# Editing an antibody Fv against a tsetse fly chromo domain protein

The target is a chromo domain-containing protein from Glossina morsitans morsitans.

Target sequence: MDNKGGDEKDNKKSMGFDRGLEPSKILGAADFSGELMFIIKWKGCDEVDLVPAKEANIKCPQLVIQFYEKRLICHAPDDDKNTDGNENSAN

Starting Fv, numbered sequentially along each chain: VH: EVQLQQSGPELVKPGASVKISCKASGYSLTGSSINWVKQSHGKNLEWIGLISLNTGRTRYNQKFKGKATLTVDKSSRTAYMELLSLTSEDSAVYYCARSLGINNMFDVWGAGTTVTVSS VL: DIQMTQTTSSLSASLGDRVTISCRASQDIEYALHWYQQKPDGTVNLLIFYVFLLSSGVPSRFSGSGSGTDYSLTISNLEQEDIATYFCQQSYNKPVTFGGGTKLEIK

Computed backbone of the complex, before any changes:
């Protein structure tokens, strides 16, 4: 992602799965201009990358599943007054 | 580009209430939450809470429950924060900020609304 | 709540210098660490998210590092526009919390 600013593609730096490293953890997720992206930490590297969910779903599906499972919160609907919900995922 | 436009400064008496606004405009607002952050007199930033622009669901910092109430007008994409029972400790600059995805990091900030509580 | 500590409350440096601003969390926050710049007029911008990722439009002279409880923001080749207060923020747990800020002045 270091050269993702509309710059030309002469940068030789490997990013994402092109690094050839095993992903260790998905740290977070965000919608970037209508595309779901994961923030992925790599084994053996002190870097993170933004990786499209479409790619991560294929290349590291178990990490994606674990990421969603950790953030899935099953709360009774009667606990509705400004306490819980879809926003209770920042862990 | 996403922009957050906050209402102007407020001068209020102790014991009163104030309601300040944050209007979201621009592209890619789907799934956005508006967060409120207090900065008291050049000191620490404190997260107050958030509200989803799409659903109106809220989450509060426990410290601000009973002090702040967050609401939204979905049609105008305007978030509101009402501060109740004002004291001098409530004098601060209040920012609204958009959180990106589910991560509670703030990629777009409003310009801040100064609230001054004086007798 | 997770306490975020920036032990240096202010520092002065010269144009062209390299400075490093530190931030410590009271527990492991697993890279959920973000940096903000607050200009003297009060304008706040996200600089870096998840330790390493530069926000859109942020110059490459800003970089971040760290893991666990210890994190840093490095500004190389200081420019006049870098006069600001820099805050770290964790998003590992709610409530999200901020460091006390480090005010950078340029001589």
């Amino acid at each position: 992602m270091d050269n993702k600013g509309g710059d030309e593609k002469d940068n030789k730096k490997s990013m994402g799965f092109d690094r050839g490293l095993e992903p260790s953890k998905i740290l977070g997720a965000a919608d970037f201009s209508g595309e779901l992206m994961f923030i992925i930490k790599w084994k053996g590297c002190d870097e993170v990358d933004l990786v499209p969910a479409k790619e991560a779903n294929i290349k590291c599906p178990q990490l994606v599943i674990q990421f969603y499972e950790k953030r899935l919160i099953c709360h009774a609907p009667d606990d509705d007054k400004n306490t819980d919900g879809n926003e209770n995922s920042a862990n | 580009e996403v922009q957050l436009q906050q209402s102007g400064p407020e001068l209020v008496k102790p014991g009163a209430s104030v309601k300040i606004s944050c209007k979201a405009s621009g592209y890619s607002l789907t799934g956005s939450s508006i967060n409120w952050v207090k900065q008291s007199h050049g000191k620490n930033l404190e997260w107050i809470g958030l509200i989803s622009l799409n659903t109106g669901r809220t989450r509060y910092n426990q410290k601000f429950k009973g002090k702040a109430t967050l609401t939204v007008d979905k049609s105008s994409r305007t978030a509101y924060m009402e501060l109740l029972s004002l004291t001098s400790e409530d004098s601060a600059v209040y920012y609204c900020a958009r959180s990106l995805g589910i991560n509670n990091m703030f990629d777009v900030w409003g310009a801040g609304t100064t609230v001054t509580v004086s007798s | 709540d997770i306490q975020m500590t920036q032990t240096t409350s202010s520092l002065s440096a010269s144009l062209g210098d390299r400075v490093t601003i530190s931030c410590r969390a009271s527990q492991d926050i697993e890279y959920a660490l973000h940096w903000y710049q607050q200009k003297p007029d009060g304008t706040v911008n996200l600089l870096i998210f998840y330790v390493f990722l530069l926000s859109s439009g942020v110059p490459s002279r800003f970089s971040g590092s760290g893991s666990g409880t210890d994190y840093s923001l490095t500004i190389s080749n200081l420019e006049q526009e870098d006069i600001a207060t820099y805050f770290c923020q964790q998003s590992y747990n709610k409530p999200v919390t901020f460091g006390g800020g480090t005010k950078l002045e340029i001589k």

All structures and binding effects described here, however plausible, are computed predictions and not measurements.

## Round 1

The edits are heavy-chain serine 52 to leucine and light-chain tyrosine 92 to phenylalanine. The variant scores level with the reference, which is the best design so far and remains the starting Fv. The pose shifts, but neither position holds a steady target contact before or after, so the added hydrophobicity appears to find no partner.

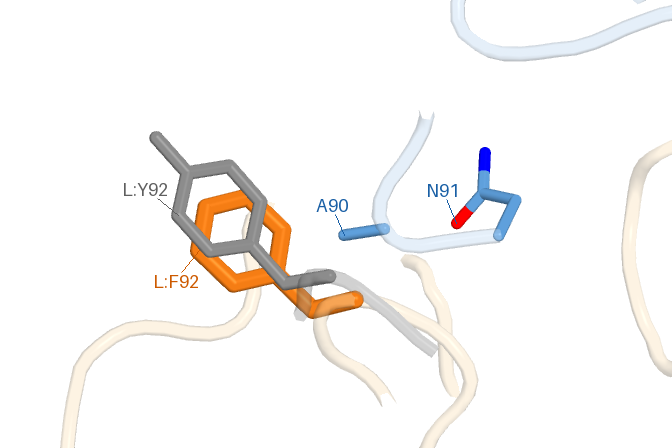
Light-chain tyrosine 92 to phenylalanine near target Ala90 and Asn91, with the old side chain gray, the new one orange and the target's residues blue. The close-ups each come from a single predicted structure, whose polar contacts are dashed; the text counts only contacts that most of the models share.

## Round 2

Changing heavy-chain arginine 57 to asparagine and light-chain serine 91 to glutamine leaves predicted affinity about the same, and neither edit is kept. Arg57, in CDR-H2, only grazes target Asp80, which may explain why its charge is dispensable. Neither new side chain engages the target steadily, though heavy-chain Ile102 reaches target Ala29 in the shifted pose.

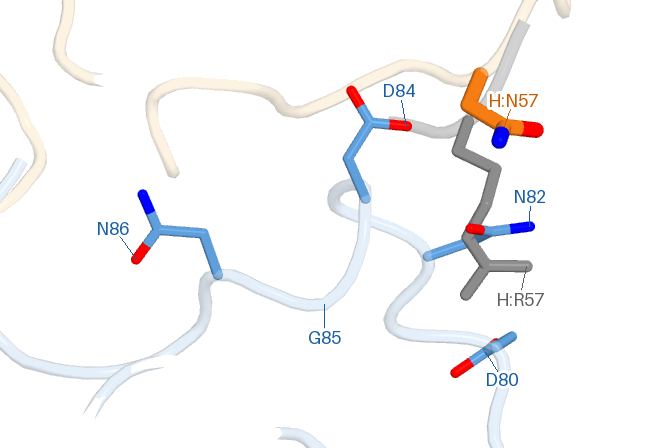
Heavy-chain arginine 57 to asparagine, with target Asp80, Asn82 and Asp84.

## Round 3

With heavy-chain asparagine 104 to threonine and light-chain phenylalanine 49 to histidine, the design underperforms in silico and is dropped. Heavy-chain position 104 has no steady contact in either form. Light-chain Phe49, a framework residue, rests against target Phe32 and Leu50, whereas histidine retains only Phe32 as the pose moves. A smaller, more polar ring probably suits this hydrophobic patch less well, although the two edits are not separated.

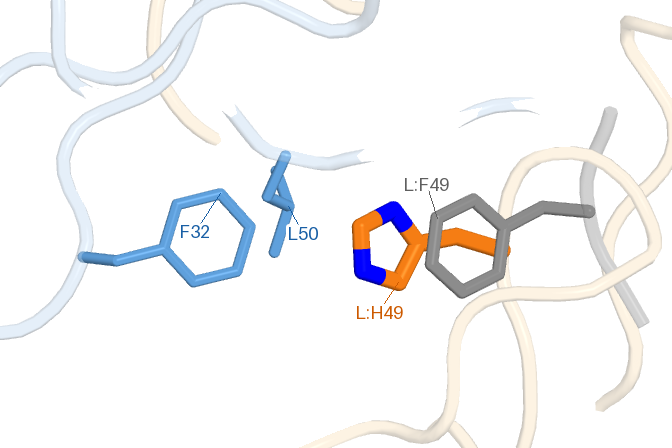
Light-chain phenylalanine 49 to histidine, with target Phe32 and Leu50.

## Round 4

This round pairs heavy-chain arginine 57 to glutamine with light-chain glutamate 30 to methionine. It scores about even with the reference, which stands. Gln57 forms a hydrogen bond to target His75, while Met30 gives up the salt bridge from CDR-L1 to target Lys25. In the altered pose, the binder gains packing at target Ala29 and Ile39 and loses some at Leu27 and Leu50. Gains and losses may cancel.

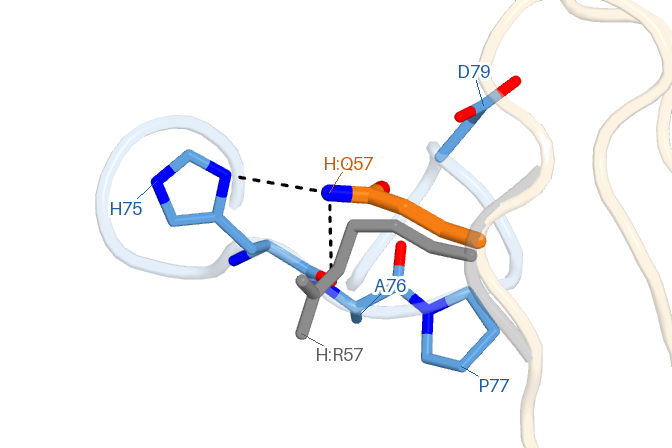
Heavy-chain arginine 57 to glutamine near target His75, Pro77 and Asp79, with the old binder laid onto the new pose.

## Round 5

Heavy-chain arginine 57 to leucine and light-chain tyrosine 92 to threonine together match the reference in silico and are not retained. Neither new residue settles on the target, and only the faint approach of Arg57 to target Asp80 is given up directly. As the pose adjusts, heavy-chain Ile102 picks up target Ala29 and light-chain Phe49 leaves target Phe32.

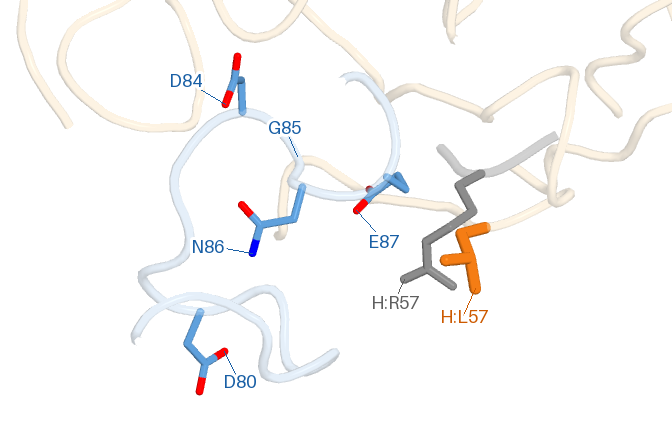
Heavy-chain arginine 57 to leucine, with target Asp80, Asp84 and Glu87.

## Round 6

Both edits are in the heavy chain: arginine 57 to aspartate and asparagine 103 to alanine. Predicted affinity holds steady, and the reference stays. Asp57 has no lasting contact, so even reversing the charge seems tolerated. Asn103, in CDR-H3, hydrogen-bonds to the backbone of target Ala29. In the shifted pose, Ala103 bonds to that backbone through its own main chain, which may make up for the missing amide.

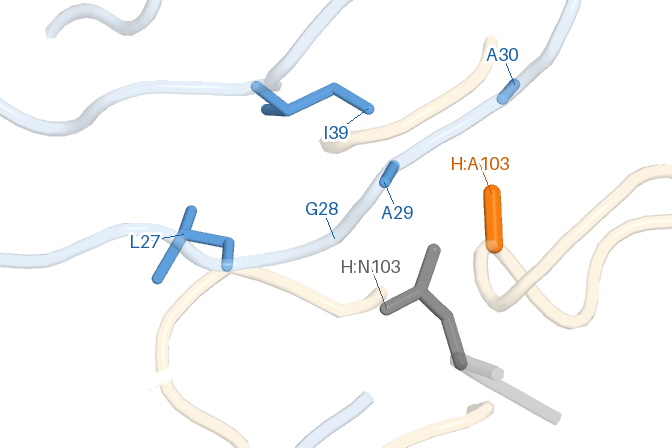
Heavy-chain asparagine 103 to alanine, with target Gly28, Ala29 and Ala30.

## Round 7

Heavy-chain arginine 57 to leucine returns, now with heavy-chain arginine 59 to leucine. The pair scores alongside the reference and is set aside. The arginines merely brush target Asp80 and Asn88, respectively, and the leucines find no steady contact in the new pose. Hydrophobic side chains seem to have little to gain beside this polar, acidic stretch of the target.

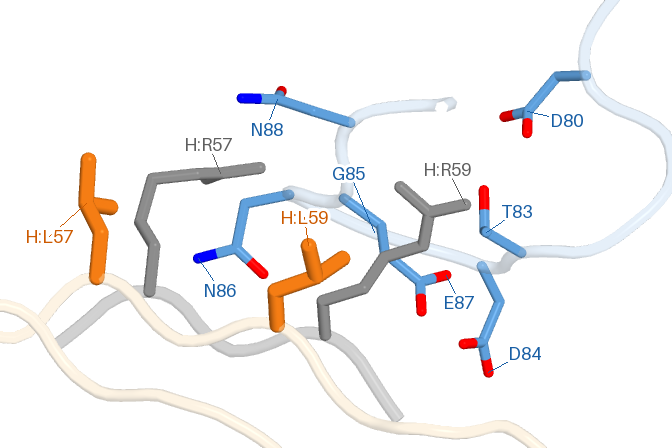
Heavy-chain arginine 57 to leucine and arginine 59 to leucine, with target Asp80, Glu87 and Asn88.

## Round 8

After heavy-chain isoleucine 102 to threonine and light-chain tyrosine 92 to aspartate, predicted affinity is essentially unchanged, so neither edit is adopted. Ile102 lies against Phe67 and Arg71 in a target helix. Threonine keeps Arg71 and hydrogen-bonds to the backbone of target Ala29 through both main chain and side chain. The pose shifts, however, and light-chain Phe49 leaves target Phe32 and Leu50, possibly offsetting those bonds. Like the tyrosine it replaces, Asp92 has no steady partner.

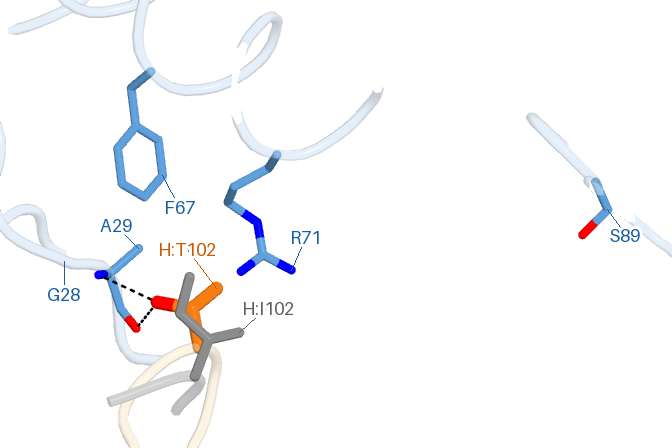
Heavy-chain isoleucine 102 to threonine, with target Ala29, Phe67 and Arg71.

## Round 9

The light chain receives tyrosine 31 to threonine and tyrosine 92 to arginine. The result ties with the reference in silico and is not carried forward. Tyr31 covers target Leu27 and Lys41, but the shorter threonine just skims Leu27, and position 92 remains unengaged. Light-chain Phe52 also loses target Val48. The shifted pose may compensate by bringing heavy-chain Leu29 and Thr30 onto target Asp31, and heavy-chain Ile102 onto target Ala29.

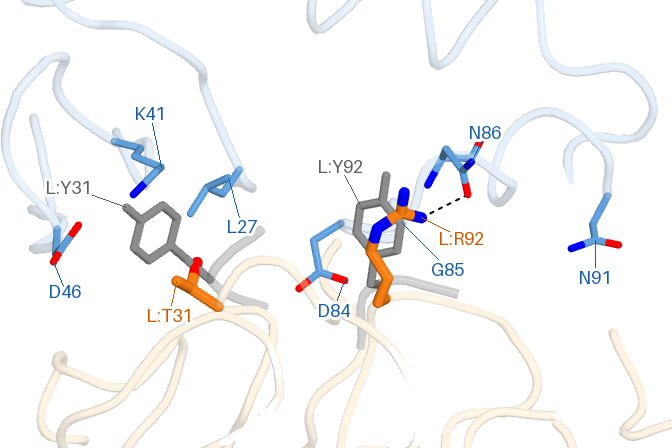
Light-chain tyrosine 31 to threonine and tyrosine 92 to arginine, with target Leu27, Lys41 and Asn91.

## Round 10

With heavy-chain serine 52 to lysine and light-chain tyrosine 50 to arginine, predicted affinity falls sharply, and the variant is discarded. Tyr50, in CDR-L2, sits on target Leu27 and Ile39, while Ser52 has no steady contact. Putting a charge on that hydrophobic strand surface is a plausible cause. The variant cannot be placed reliably on the target, though, so its contacts are unknown and the lysine may share responsibility.

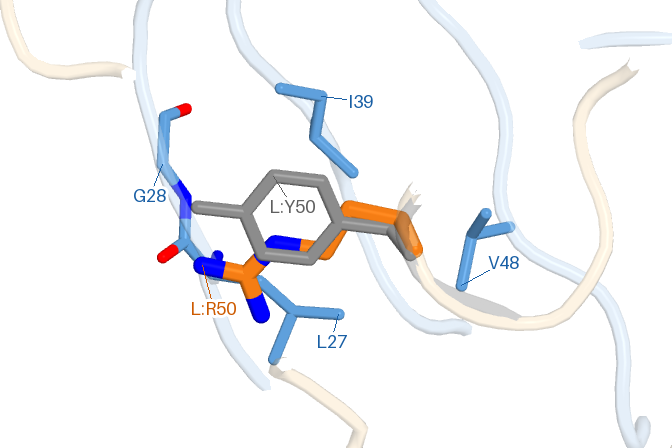
Light-chain tyrosine 50 to arginine near target Leu27, Ile39 and Val48, with the variant laid onto the earlier design's pose.

## Round 11

The edits are light-chain asparagine 93 to serine and lysine 94 to tyrosine. This design outperforms the reference in silico and replaces it. Neither original CDR-L3 residue holds the target steadily. In the new pose, Tyr94 lies along target Asn88, Ser89 and Ala90 and forms a main-chain hydrogen bond with Asn88, while Ser93 lightly touches Asn88 and Ala90. Heavy-chain Ile102 also meets target Ala29. A broad ring may give the target's C-terminal loop a surface to rest on, although the tyrosine is not tested alone.

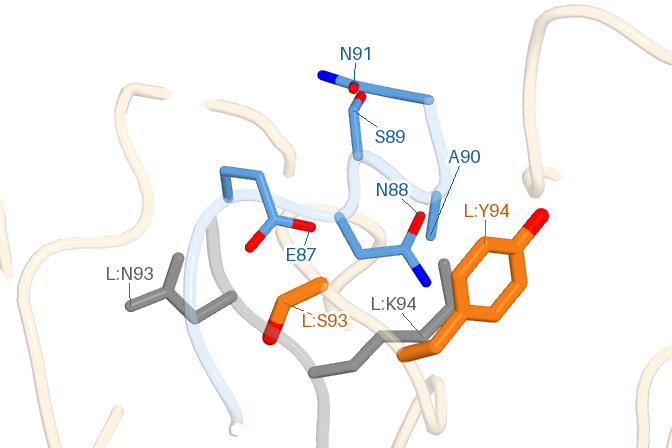
Light-chain lysine 94 to tyrosine and asparagine 93 to serine, with target Asn88, Ser89 and Ala90.

## Round 12

Heavy-chain asparagine 103 to glycine, combined with light-chain phenylalanine 49 to valine, scores below the new reference and is rejected. Asn103 bonds to the backbone of target Ala29 and packs against Ala29 and Asn91, whereas glycine makes only glancing contact. Val49 loses the hold on target Phe32 and Leu50. Both edits remove interface bulk, which apparently outweighs a new hydrogen bond from heavy-chain Asn104 to the backbone of target Ala90.

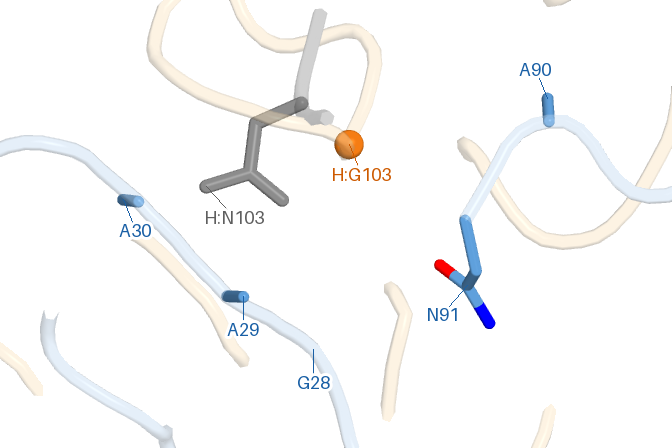
Heavy-chain asparagine 103 to glycine, with target Ala29, Ala90 and Asn91.

## Round 13

In the heavy chain, the edits are isoleucine 102 to threonine and asparagine 103 to leucine. Predicted affinity rises, and both join the reference. Where Ile102 simply packs against target Ala29, Thr102 hydrogen-bonds to its backbone and leans on target Arg71. Leu103 gives up the asparagine's bond but spreads over target Gly28, Ala29, Ala30, Phe32 and Ile39. Elsewhere some packing is lost, while hydrogen bonds form from heavy-chain Asn104 to target Ala90 and from light-chain Tyr31 to target Asp46.

The two residues seem complementary, one binding the strand's backbone and the other covering its nonpolar surface. Threonine brings no net gain in round 8, but that variant differs elsewhere too, so leucine cannot be credited alone.

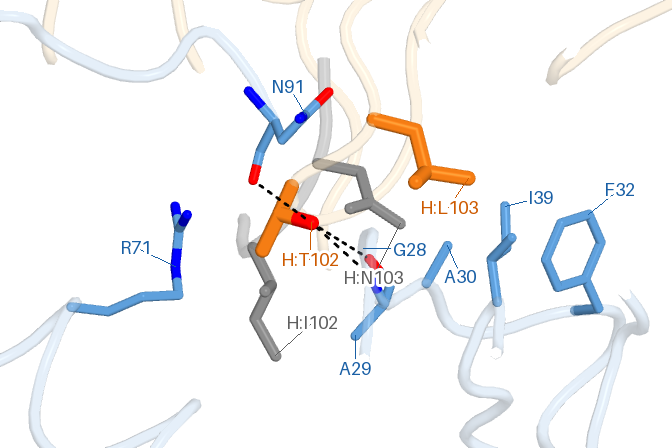
Heavy-chain asparagine 103 to leucine and isoleucine 102 to threonine, with target Ala29, Phe32, Ile39 and Arg71.

## Round 14

The same heavy-chain positions change again, threonine 102 to lysine and leucine 103 to isoleucine. The variant scores far below the reference and is abandoned. Lys102 loses the hydrogen bonds to target Ala29 and its packing against Arg71, whose charge it shares. Ile103 keeps target Gly28 and Ala30 but misses Ala29, Phe32 and Ile39, perhaps because it branches closer to the backbone than leucine does. Light-chain Phe49 also slips off target Ile39.

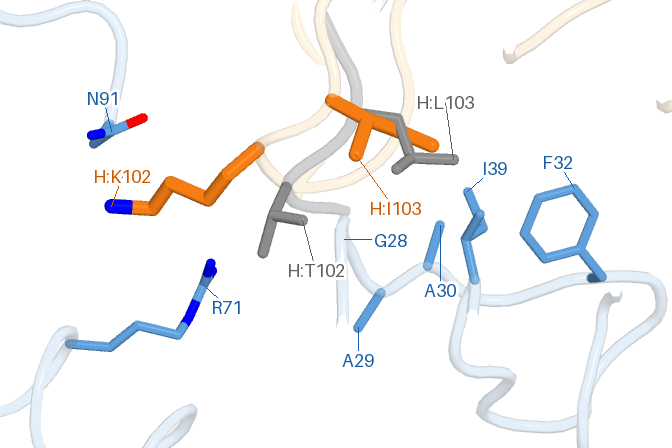
Heavy-chain leucine 103 to isoleucine and threonine 102 to lysine, with target Ala29, Phe32, Ile39 and Arg71.

## Round 15

With light-chain glutamate 30 to aspartate and phenylalanine 52 to asparagine, the design scores above the reference and takes its place. Asp30 keeps the salt bridge to target Lys25 and adds one to Lys41. Phe52 lies over target Asp46, Glu47 and Val48, whereas Asn52 stays against Glu47 and hydrogen-bonds to the Val48 backbone. Light-chain Tyr31 gains packing against target Asp46 and Val48. A neutral amide plausibly suits this acidic loop better than a hydrophobic ring, though either edit could supply the gain.

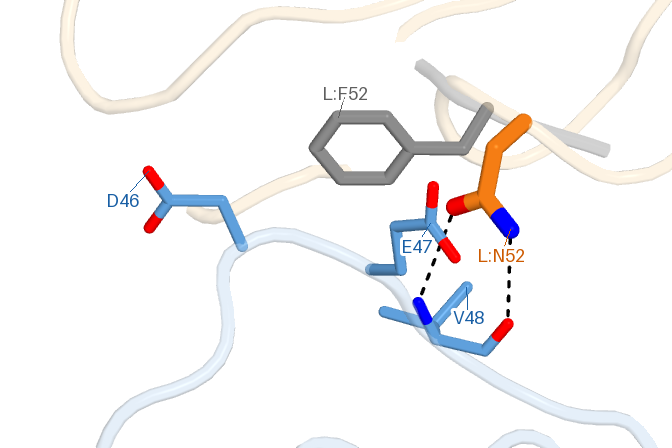
Light-chain phenylalanine 52 to asparagine, with target Asp46, Glu47 and Val48.

## Round 16

Heavy-chain arginine 59 to proline and light-chain asparagine 52 to glutamate follow. Predicted affinity falls, so the reference is kept. Glu52 preserves the bond to the target's Val48 backbone but puts a negative charge beside Glu47. Arg59 by now packs against target Asn82 and bonds to the Glu87 backbone, and proline does neither. Light-chain Tyr94 also slides from target Asn88, Ser89 and Ala90 to Glu87. Repulsion and a loosened C-terminal loop may both contribute, despite a new salt bridge between heavy-chain Arg57 and target Glu87.

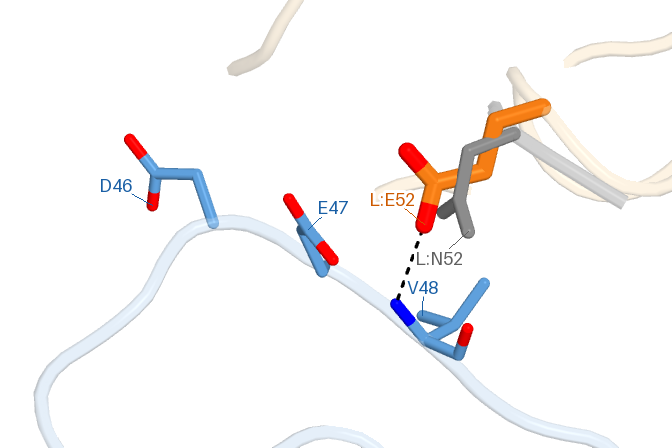
Light-chain asparagine 52 to glutamate, with target Asp46, Glu47 and Val48.

## Round 17

Carrying heavy-chain threonine 102 to valine and light-chain phenylalanine 49 to leucine, the variant underperforms in silico and is not kept. Valine resembles threonine in shape but lacks its hydroxyl, and it loses both the bonding to target Ala29 and the packing on Phe67. Phe49 spans target Phe32, Ile39 and Leu50, while leucine scarcely reaches Phe32. Either loss could explain the result, which new packing between light-chain Tyr31 and target Leu27 does not rescue.

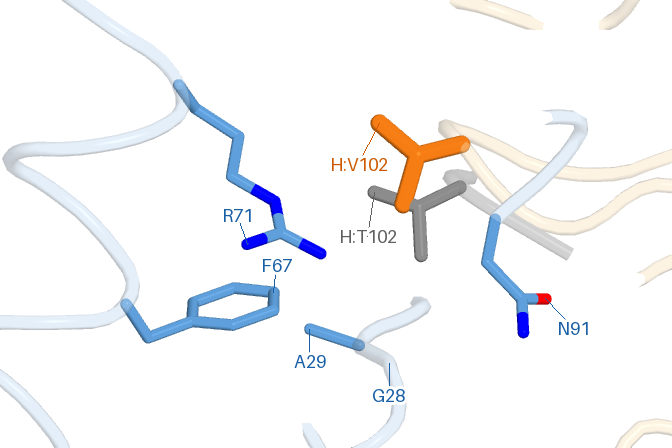
Heavy-chain threonine 102 to valine, with target Ala29, Phe67 and Arg71.

## Round 18

The edits are heavy-chain glycine 101 to leucine and light-chain leucine 53 to methionine. Predicted affinity falls steeply, and the reference stands. The edited residues' own contacts do not explain this: heavy-chain position 101 still grazes target Ala29 and Ala30, and Met53 covers target Ile39, Val48, Asp49 and Leu50 just as leucine does.

Nearby, however, heavy-chain Thr102 loses its main-chain bond to target Ala29, light-chain Phe49 leaves target Ile39, and light-chain Tyr50 loses its hydrogen bond to target Asn91. Glycine may permit a CDR-H3 conformation that leucine cannot, but the methionine is not ruled out.

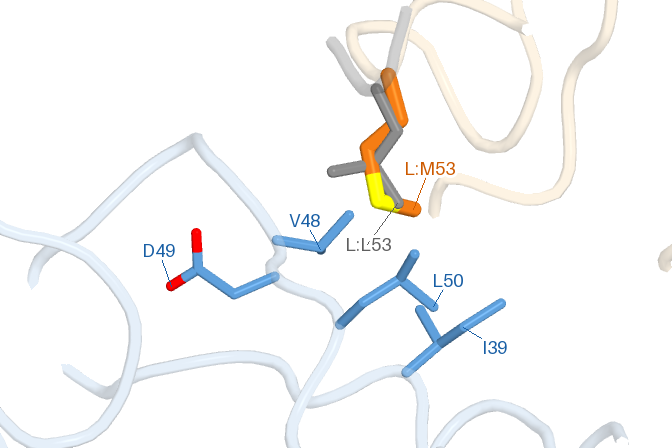
Light-chain leucine 53 to methionine, with target Ile39, Val48, Asp49 and Leu50.

## The best design

The overall best is the design from round 15. It carries heavy-chain Thr102 and Leu103 with light-chain Asp30, Asn52, Ser93 and Tyr94. It far outperforms the starting Fv in silico, and its interface is predicted with confidence.

Final sequence: VH: EVQLQQSGPELVKPGASVKISCKASGYSLTGSSINWVKQSHGKNLEWIGLISLNTGRTRYNQKFKGKATLTVDKSSRTAYMELLSLTSEDSAVYYCARSLGTLNMFDVWGAGTTVTVSS VL: DIQMTQTTSSLSASLGDRVTISCRASQDIDYALHWYQQKPDGTVNLLIFYVNLLSSGVPSRFSGSGSGTDYSLTISNLEQEDIATYFCQQSYSYPVTFGGGTKLEIK

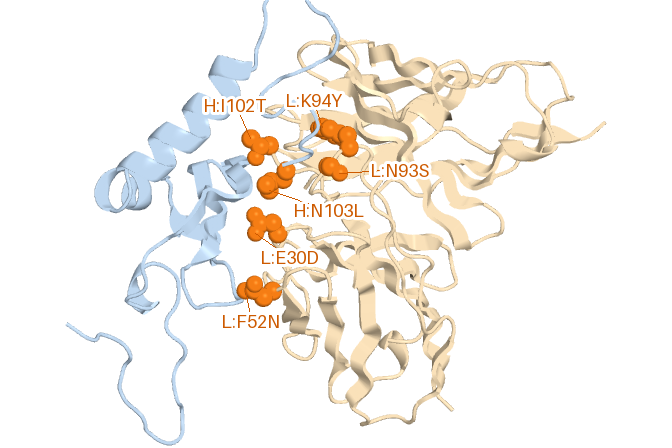
The whole final complex, with the target pale blue, the binder pale orange and the side chains that differ from the start as orange spheres.

## What the target wants from a binder

The predictions favor hydrophobic coverage of the target's strands, surrounded by well-matched polar contacts. Because every edit is tested in a pair, preferences at single positions remain inferences.

In the heavy chain, they favor a small hydrogen-bonding threonine at 102, against the backbone of target Ala29, and a leucine at 103 that reaches target Phe32 and Ile39. Light-chain Phe49, Tyr50 and Leu53 complete the nonpolar core over target Leu27, Phe32, Ile39 and Leu50.

At the rim, the favored light-chain residues are a short acid at 30 for target Lys25 and Lys41, and a neutral amide at 52 for the backbone beside target Glu47, with Tyr31 packing nearby. Light-chain Tyr94 offers an aromatic surface to the target's C-terminal loop, which is also held by light-chain Ser91 and Tyr92 and by heavy-chain Arg59 and Asn104. Heavy-chain position 57 and the side chain at light-chain 92 tolerate varied chemistry in the starting design, with no gain.

The predictions argue against smaller side chains at light-chain 49, positive charge at light-chain 50 or heavy-chain 102, and negative charge at light-chain 52. They also disfavor valine at heavy-chain 102, glycine or isoleucine at 103, proline at 59 and, tentatively, added bulk at heavy-chain Gly101.